Side-chain changes in a nanobody against a bacterial peptidase M15C domain-containing protein

The site on this bacterial peptidase M15C domain-containing protein posed a problem of mixed chemistry. Its strands and loops placed aliphatic side chains, a methionine and a tryptophan among acids, arginines and amides, so a binder had to cover nonpolar surface while accommodating charges of both signs.

Target sequence: MRPELRQAYASALLRWLQNPALARLGRPIVTEGYRSAAEQDALYAQGRTKPGRIVTYKQGGASKHNRQPAEALDVAFMLSNGQVSWSAELLRRFAQLMKQANPAIRWGGDWPQFRDRPHFEL

Starting nanobody: QWQLVESGGGLVQAGGSLRLSCTASGFTVSTVLSGWYRQTAGNEREWVALILRTGEIYYADSVKGRFTISRDNAKNTVYLQMNSLKPEDTAVYYCTAFRLYPYLYTSEQYWGQGTPVTVSS

Folding the sequences together gives this model.
């Protein structure tokens, strides 16, 4: 993972945990960082040559996750009962902290089409 | 198919140690979020420890400093080293892994069959 992306996440995480109102709702976790081109091609095949829903429009090598070091990370939230959540509101609030930590951060929740709320990239 | 098989449970006296193992098949353990939950009779499963694809590790407050999660990628195995065991740690321990679908904002959670641990006083 690029150091700038890792540093922005660490800063946003610290601010999240220092706010008791946010911290009690859930804890941010990084569910995906680097993804190989082969893994990306496998995801691309879903809903095309393999069964399942279409989950990406990027072939191997075309994703910021495929860069080395990775230029993207995905976030979810671990709840107090250990369940993993993709709450749109929690992701929106975390995105504010990520952008404050590094204004170059792009959030997939801001995209006008094909929103990807877990996704953050440089 | 994704499968998880736990081993290492048993009877141990308070203050003792056990090492649980969870061998995965059908996927590579280092590419997923995985970890350990436990369940006492009449209660829901509670998380114990998680290890992320990034290598980041999280523990429940009740086990911090006593339990250590690790993985051996060559053996496709996740471990839970349990030290300074207390009667309150008595439970069935389950290995788990998450198949994530970030584009769909969801996951599928997979479980082993569980390995019983009894801590006697």
């Amino acid at each position: 993972m690029r150091p700038e992306l890792r540093q922005a996440y660490a800063s946003a995480l610290l601010r999240w945990l220092q706010n008791p109102a946010l911290a009690r709702l859930g804890r941010p976790i990084v569910t995906e960082g680097y993804r190989s081109a082969a893994e990306q091609d496998a995801l691309y095949a879903q809903g095309r040559t393999k069964p399942g829903r279409i989950v990406t429009y990027k072939q191997g090598g075309a994703s910021k996750h495929n860069r080395q070091p990775a230029e993207a990370l995905d976030v979810a939230f671990m709840l107090s009962n250990g369940q993993v959540s993709w709450s749109a509101e929690l992701l929106r609030r975390f995105a504010q902290l990520m952008k404050q930590a590094n204004p170059a951060i792009r959030w997939g929740g801001d995209w006008p089409q094909f929103r990807d709320r877990p996704h953050f990239e440089l | 198919q994704w499968q998880l098989v736990e081993s290492g449970g048993g009877l141990v006296q308070a203050g003792g140690s056990l090492r649980l193992s969870c061998t995965a098949s059908g996927f590579t353990v280092s590419t997923v979020l995985s970890g350990w939950y436990r369940q006492t009779a009449g209660n829901e499963r509670e998380w114990v420890a998680l290890i992320l694809r990034t290598g980041e590790i999280y523990y429940a407050d009740s086990v911090k400093g006593r339990f250590t999660i690790s993985r051996d990628n060559a053996k496709n195995t996740v471990y839970l080293q349990m030290n300074s065991l207390k009667p309150e740690d008595t439970a069935v321990y389950y290995c788990t892994a998450f198949r994530l679908y970030p584009y769909l904002y969801t996951s599928e959670q997979y479980w082993g069959q569980g390995t019983p641990v009894t801590v006697s006083s």

Nothing was measured in a laboratory; all structures and outcomes were computed predictions. Residues were numbered sequentially along each chain, without an antibody numbering scheme. Each step mutated the working design, meaning the best design up to that point, and was compared with it.

Step 1 introduced S34->M + Y58->H + E108->D. Binder Y58, in CDR2, lay against target R27, I29 and M78, while S34 in CDR1 and E108 in CDR3 had no lasting contact. The mutant was predicted to outperform the starting nanobody and became the working design. H58 kept the same neighbours and added a hydrogen bond to target R27, while M34 and D108 stayed out of contact. Elsewhere, binder T54 met target E32, binder P102 met target W86, and binder Q109 hydrogen-bonded to target Q83. The compact, polar histidine ring may have suited this partly charged patch, but its contribution was not isolated.

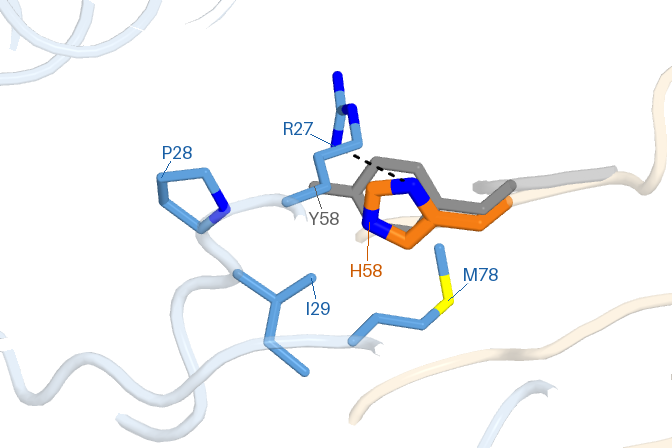
Y58->H beside target R27, P28, I29 and M78, with the old side chain in gray, the new one in orange and target residues in blue. Only one of the repeated predictions is pictured each time, with dashes for its possible hydrogen bonds; some don't hold up in repeat predictions, and the text doesn't count them.

Step 2 combined T54->V + L100->T + Y103->F. In CDR2, T54 had touched target E32; in CDR3, L100 had rested on target T31 and W86, and Y103 on target V55. The change hurt predicted binding severely and was discarded. No reliable bound arrangement emerged. Losing leucine's nonpolar bulk or either hydroxyl could have mattered, but these effects could not be separated.

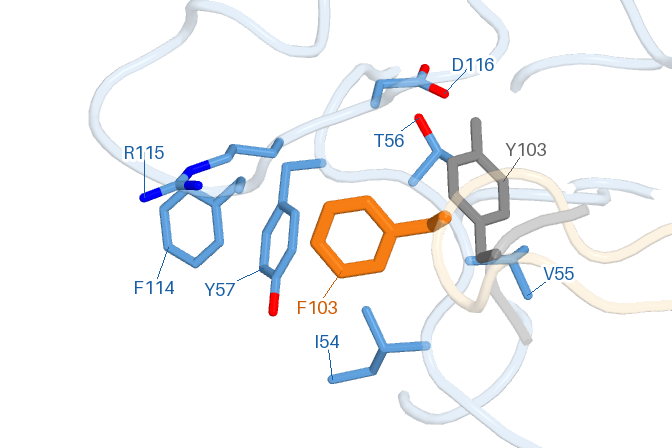
Y103->F among target I54, V55, T56, Y57, F114, R115 and D116.

Step 3 made H58->N, replacing the ring that contacted target R27, I29 and M78. With asparagine in place, modelled binding was much weaker, and histidine was retained. N58 held no steady contact, and binder W47 also lost touch with target M78. Asparagine can form hydrogen bonds, but it probably offered too little surface to span this patch.

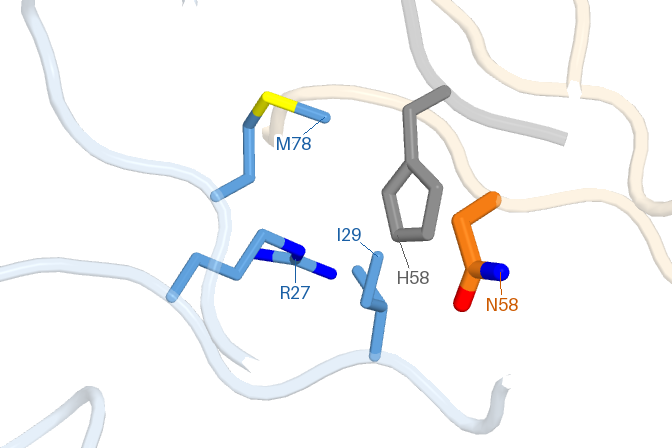
H58->N with target R27, I29 and M78.

Step 4 assessed Q109->T in CDR3, where glutamine had hydrogen-bonded to target Q83. The mutant was predicted to underperform the working design by a wide margin and was dropped. It could not be placed on the target with confidence, leaving it unclear whether the missing amide or threonine's branched shape was responsible.

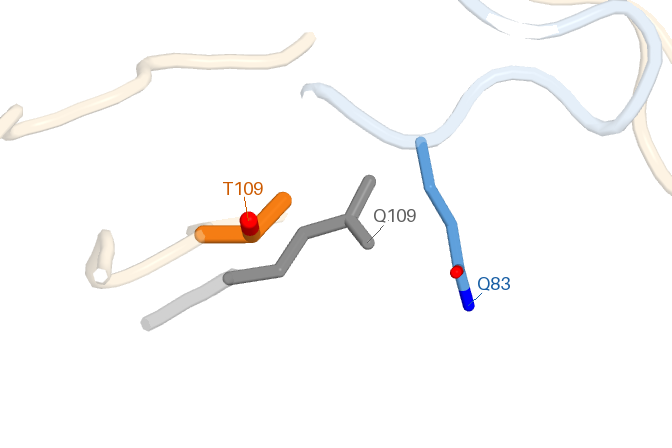
Q109->T with target Q83.

Step 5 made S107->T at a CDR3 position that lay against target W86. The change helped predicted binding and was carried forward. T107 remained on the tryptophan, although binder T54 lost its contact with target E32. Threonine keeps the hydroxyl and adds a methyl group, which may have fitted the indole ring more closely or steadied the loop.

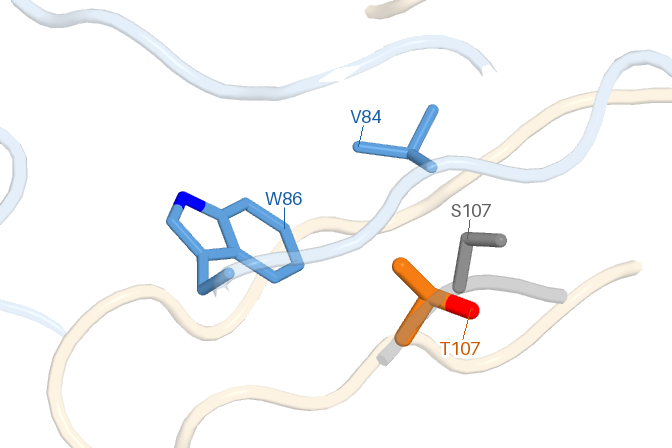
S107->T with target V84 and W86.

Step 6 introduced L52->Y + E56->D + R99->K. In CDR2, L52 had sat against target I29 and E56 had grazed target R27 and V30; in CDR3, R99 had just reached target Q46 and G52. With these mutations in place, computed binding was far weaker, and none was kept. The prediction yielded no dependable complex. Crowding by the larger tyrosine was one possible cause, though the shorter acid and the lysine could not be excluded.

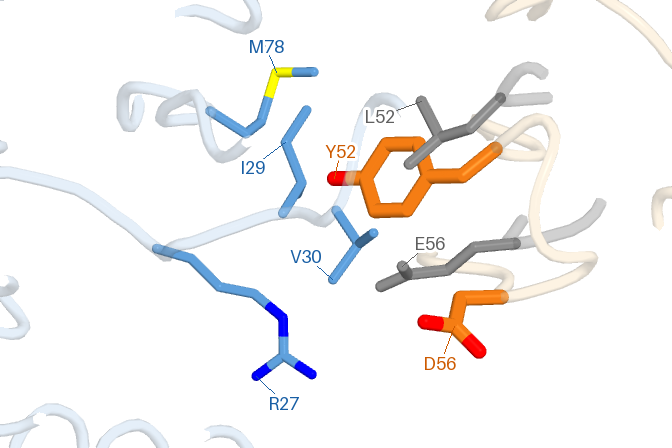
L52->Y + E56->D with target R27, I29, V30 and M78.

Step 7 assessed L52->T + R53->L + Y101->D. Binder L52 had contacted target I29, its CDR2 neighbour R53 had formed salt bridges with target E32 and E39, and Y101 in CDR3 had leaned on target R53 and V55. The mutant greatly underperformed the working design in the prediction and was set aside. The nanobody shifted on the target. Its T52 only brushed target I29 and V30, L53 lay on target T31 and E32, and D101 scarcely reached target W86. Framework Y37 lost its hydrogen bonds to the target as well. Removing the salt bridges and thinning the packing may both have contributed.

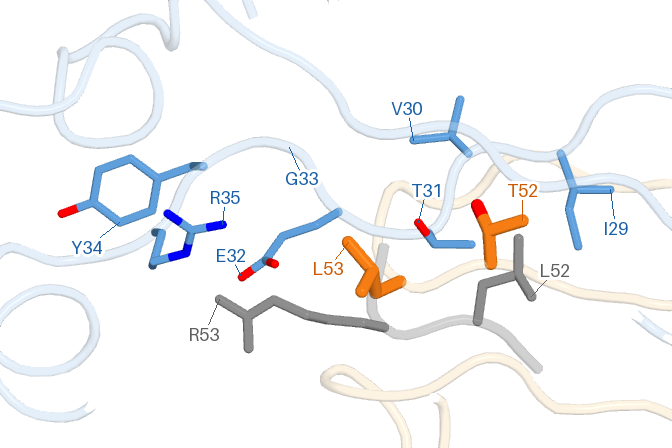
R53->L + L52->T beside the target segment from I29 to R35.

Step 8 made T106->S in CDR3, where threonine had made only glancing contact with target R53 and W86. The change hurt modelled binding, so threonine stayed. S106 gained a hydrogen bond to target R53, and the contacts therefore did not explain the decline. The lost methyl group may have helped to shape the loop.

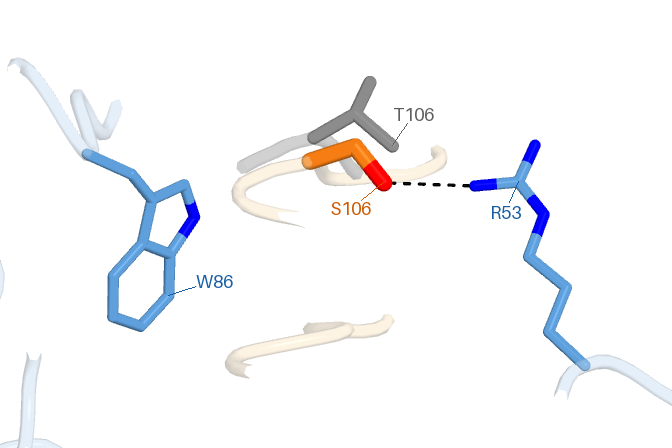
T106->S with target R53 and W86.

Step 9 introduced F98->T, replacing a CDR3 phenyl ring that rested on target Q83. With threonine in place, predicted binding was stronger, and the mutant became the working design. T98 had no persistent target contact. However, binder W47 gained a hydrogen bond to the backbone of target S80, and binder T54 gained one to the backbone of target V30 and again touched target E32. Binder Y37 lost its bond to the backbone of target N81. Removing the bulky ring plausibly let other parts of the nanobody settle against the target.

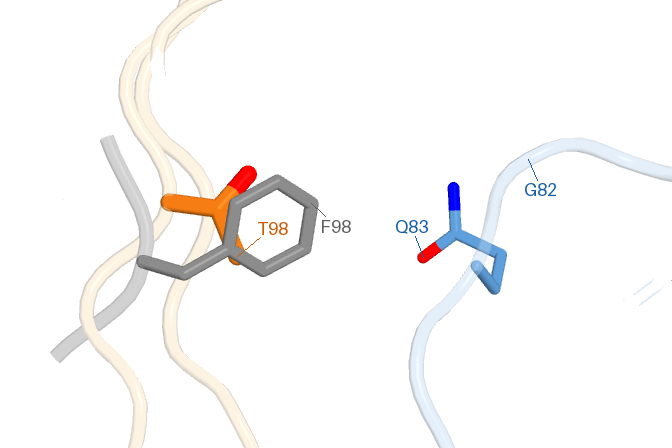
F98->T with target G82 and Q83.

Step 10 assessed R53->E, reversing the charge of the binder residue that paired with target E32 and E39. The mutant was predicted to underperform the working design and was not kept. E53 made no stable contact, and adjacent binder T54 lost its packing against target V30 and E32. The target glutamates probably repelled the new acid, loosening this part of CDR2.

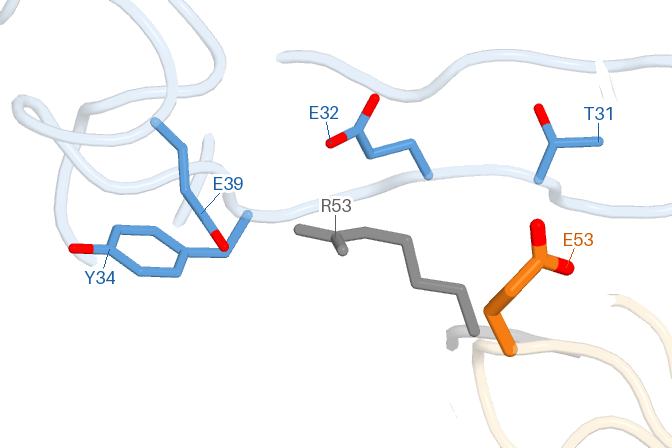
R53->E with target T31, E32, Y34 and E39.

Step 11 made T31->R at a binder CDR1 position that had no regular contact with the target. The change was about neutral for predicted binding, and the working design was unchanged. R31 did form a salt bridge with target E39. Because binder R53 already engaged that glutamate, another arginine may have added too little to offset the cost of ordering and desolvating it.

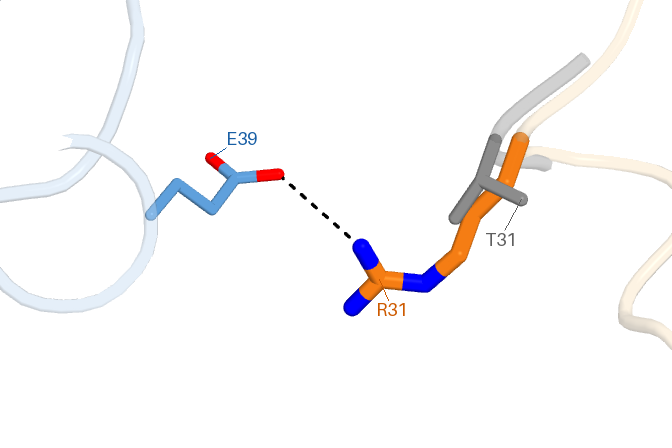
Binder T31->R with target E39.

Step 12 combined H58->F + P102->Y + Y105->R. Binder H58 had covered target R27, I29 and M78. In CDR3, P102 and Y105 had both lain on target W86, with the tyrosine also hydrogen-bonded to target R117. With these mutations in place, binding was expected to be much weaker, and they were rejected. F58 kept the histidine's neighbours, while Y102 only skimmed target W86 and nearby residues. R105 still touched the tryptophan but brought its positive charge close to target R117. That repulsion and looser packing at position 102 were plausible causes, though neither was tested alone.

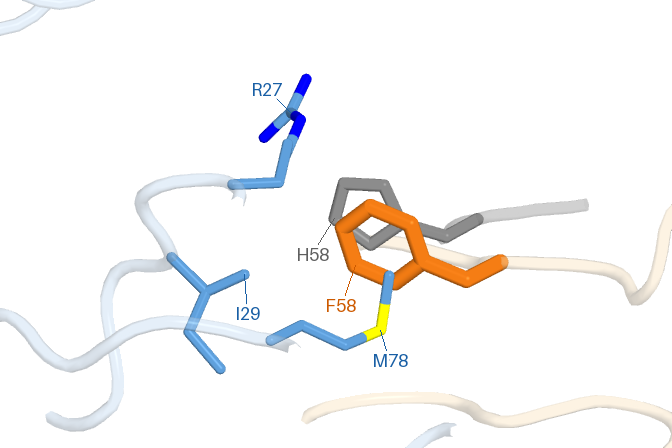
H58->F with target R27, I29 and M78.

Step 13 assessed Q109->S, at a binder glutamine that by then only grazed target Q83. The mutant was predicted to perform like the working design and was not adopted. S109 had no sustained contact, so the amide appeared dispensable in this background. The earlier result with threonine may have reflected its branching, or a greater reliance on glutamine's hydrogen bond at that stage.

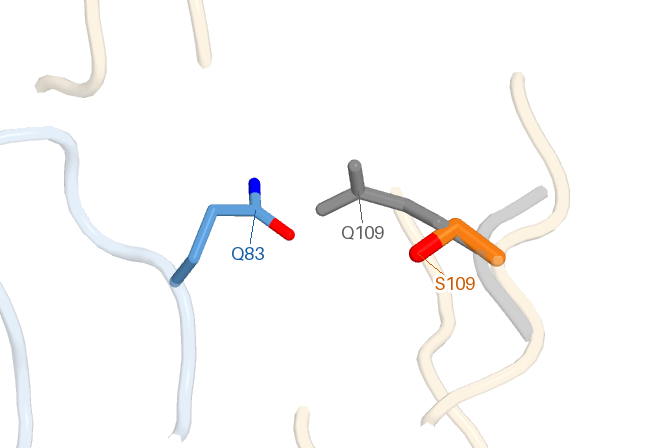
Q109->S with target Q83.

Step 14 introduced H58->F + L100->P + P102->Y. Binder H58 had contacted target R27, I29 and M78, binder L100 had spanned target T31, V84 and W86, and binder P102 had adjoined the same tryptophan. The change hurt computed binding greatly and was discarded. In a shifted complex, F58 retained its partners, P100 kept only target W86, and Y102 hydrogen-bonded to target E32 and lay against target D74. Binder W47 and T54 lost their bonds to the target backbone. Moving a proline within CDR3 may have reshaped the loop, although a cost from F58 remained possible.

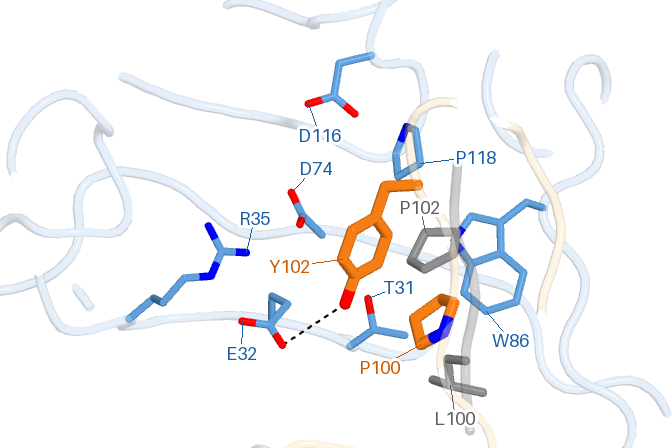
P102->Y + L100->P with target T31, E32, R35, D74, W86, D116 and P118.

Step 15 made L100->F, enlarging the CDR3 side chain that bridged target T31, V84 and W86. With phenylalanine in place, predicted binding was weaker, and leucine was retained. F100 lay on target W86 and P118 instead, and binder W47 and T54 again lost their bonds to the target backbone. Binder R53 also came near the like-charged target R35. The rigid ring probably fitted leucine's space poorly and altered how the nanobody sat.

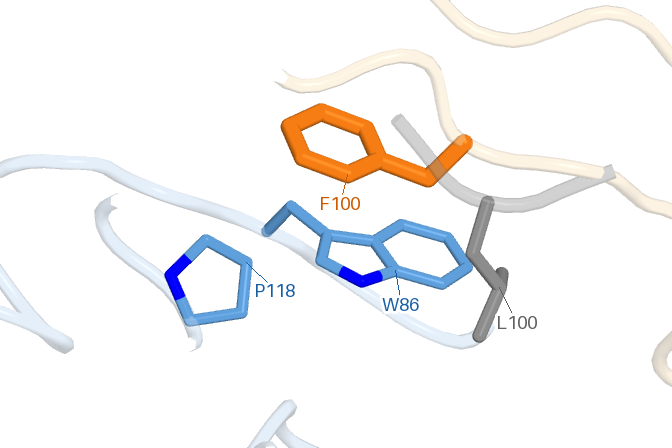
L100->F with target W86 and P118, the old binder superimposed on the new pose.

The best design overall was the one reached in step 9, carrying S34->M + Y58->H + F98->T + S107->T + E108->D. It was predicted to bind far better than the starting nanobody, and its interface was modelled with confidence.

Final sequence: QWQLVESGGGLVQAGGSLRLSCTASGFTVSTVLMGWYRQTAGNEREWVALILRTGEIHYADSVKGRFTISRDNAKNTVYLQMNSLKPEDTAVYYCTATRLYPYLYTTDQYWGQGTPVTVSS

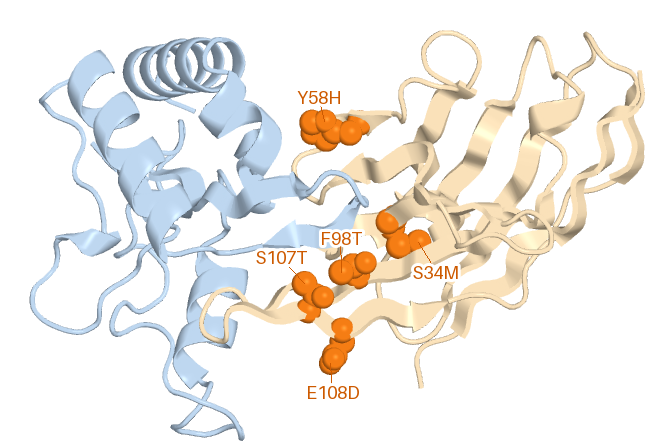
The whole final complex, with the target in pale blue, the binder in pale orange and side chains that differ from the start as orange spheres.

The predictions favored a binder that engaged this target through CDR2, CDR3 and the framework together. In CDR2, they favored arginine at 53 opposite target E32 and E39, and a ring at 58, histidine in the best design, over target R27, I29 and M78. Binder L52, T54 and E56 lined the target strand from I29 to E32, though none was varied alone. In CDR3, they favored leucine at 100 and threonine at 107, which joined P102 and Y105 around target W86, along with threonine at 106 and threonine over phenylalanine at 98. Binder Y37, W47 and L50, never mutated, supplied packing and hydrogen bonds along target M78 to Q83.

The predictions disfavored an acid at binder position 53, asparagine at 58, phenylalanine at 100, serine at 106 and threonine at 109, as well as the combinations that replaced L52, L100 or P102. An added hydrogen bond or salt bridge was not enough by itself, and the favored designs kept nonpolar contact around target I29, M78 and W86 together with the charge pairing at target E32 and E39.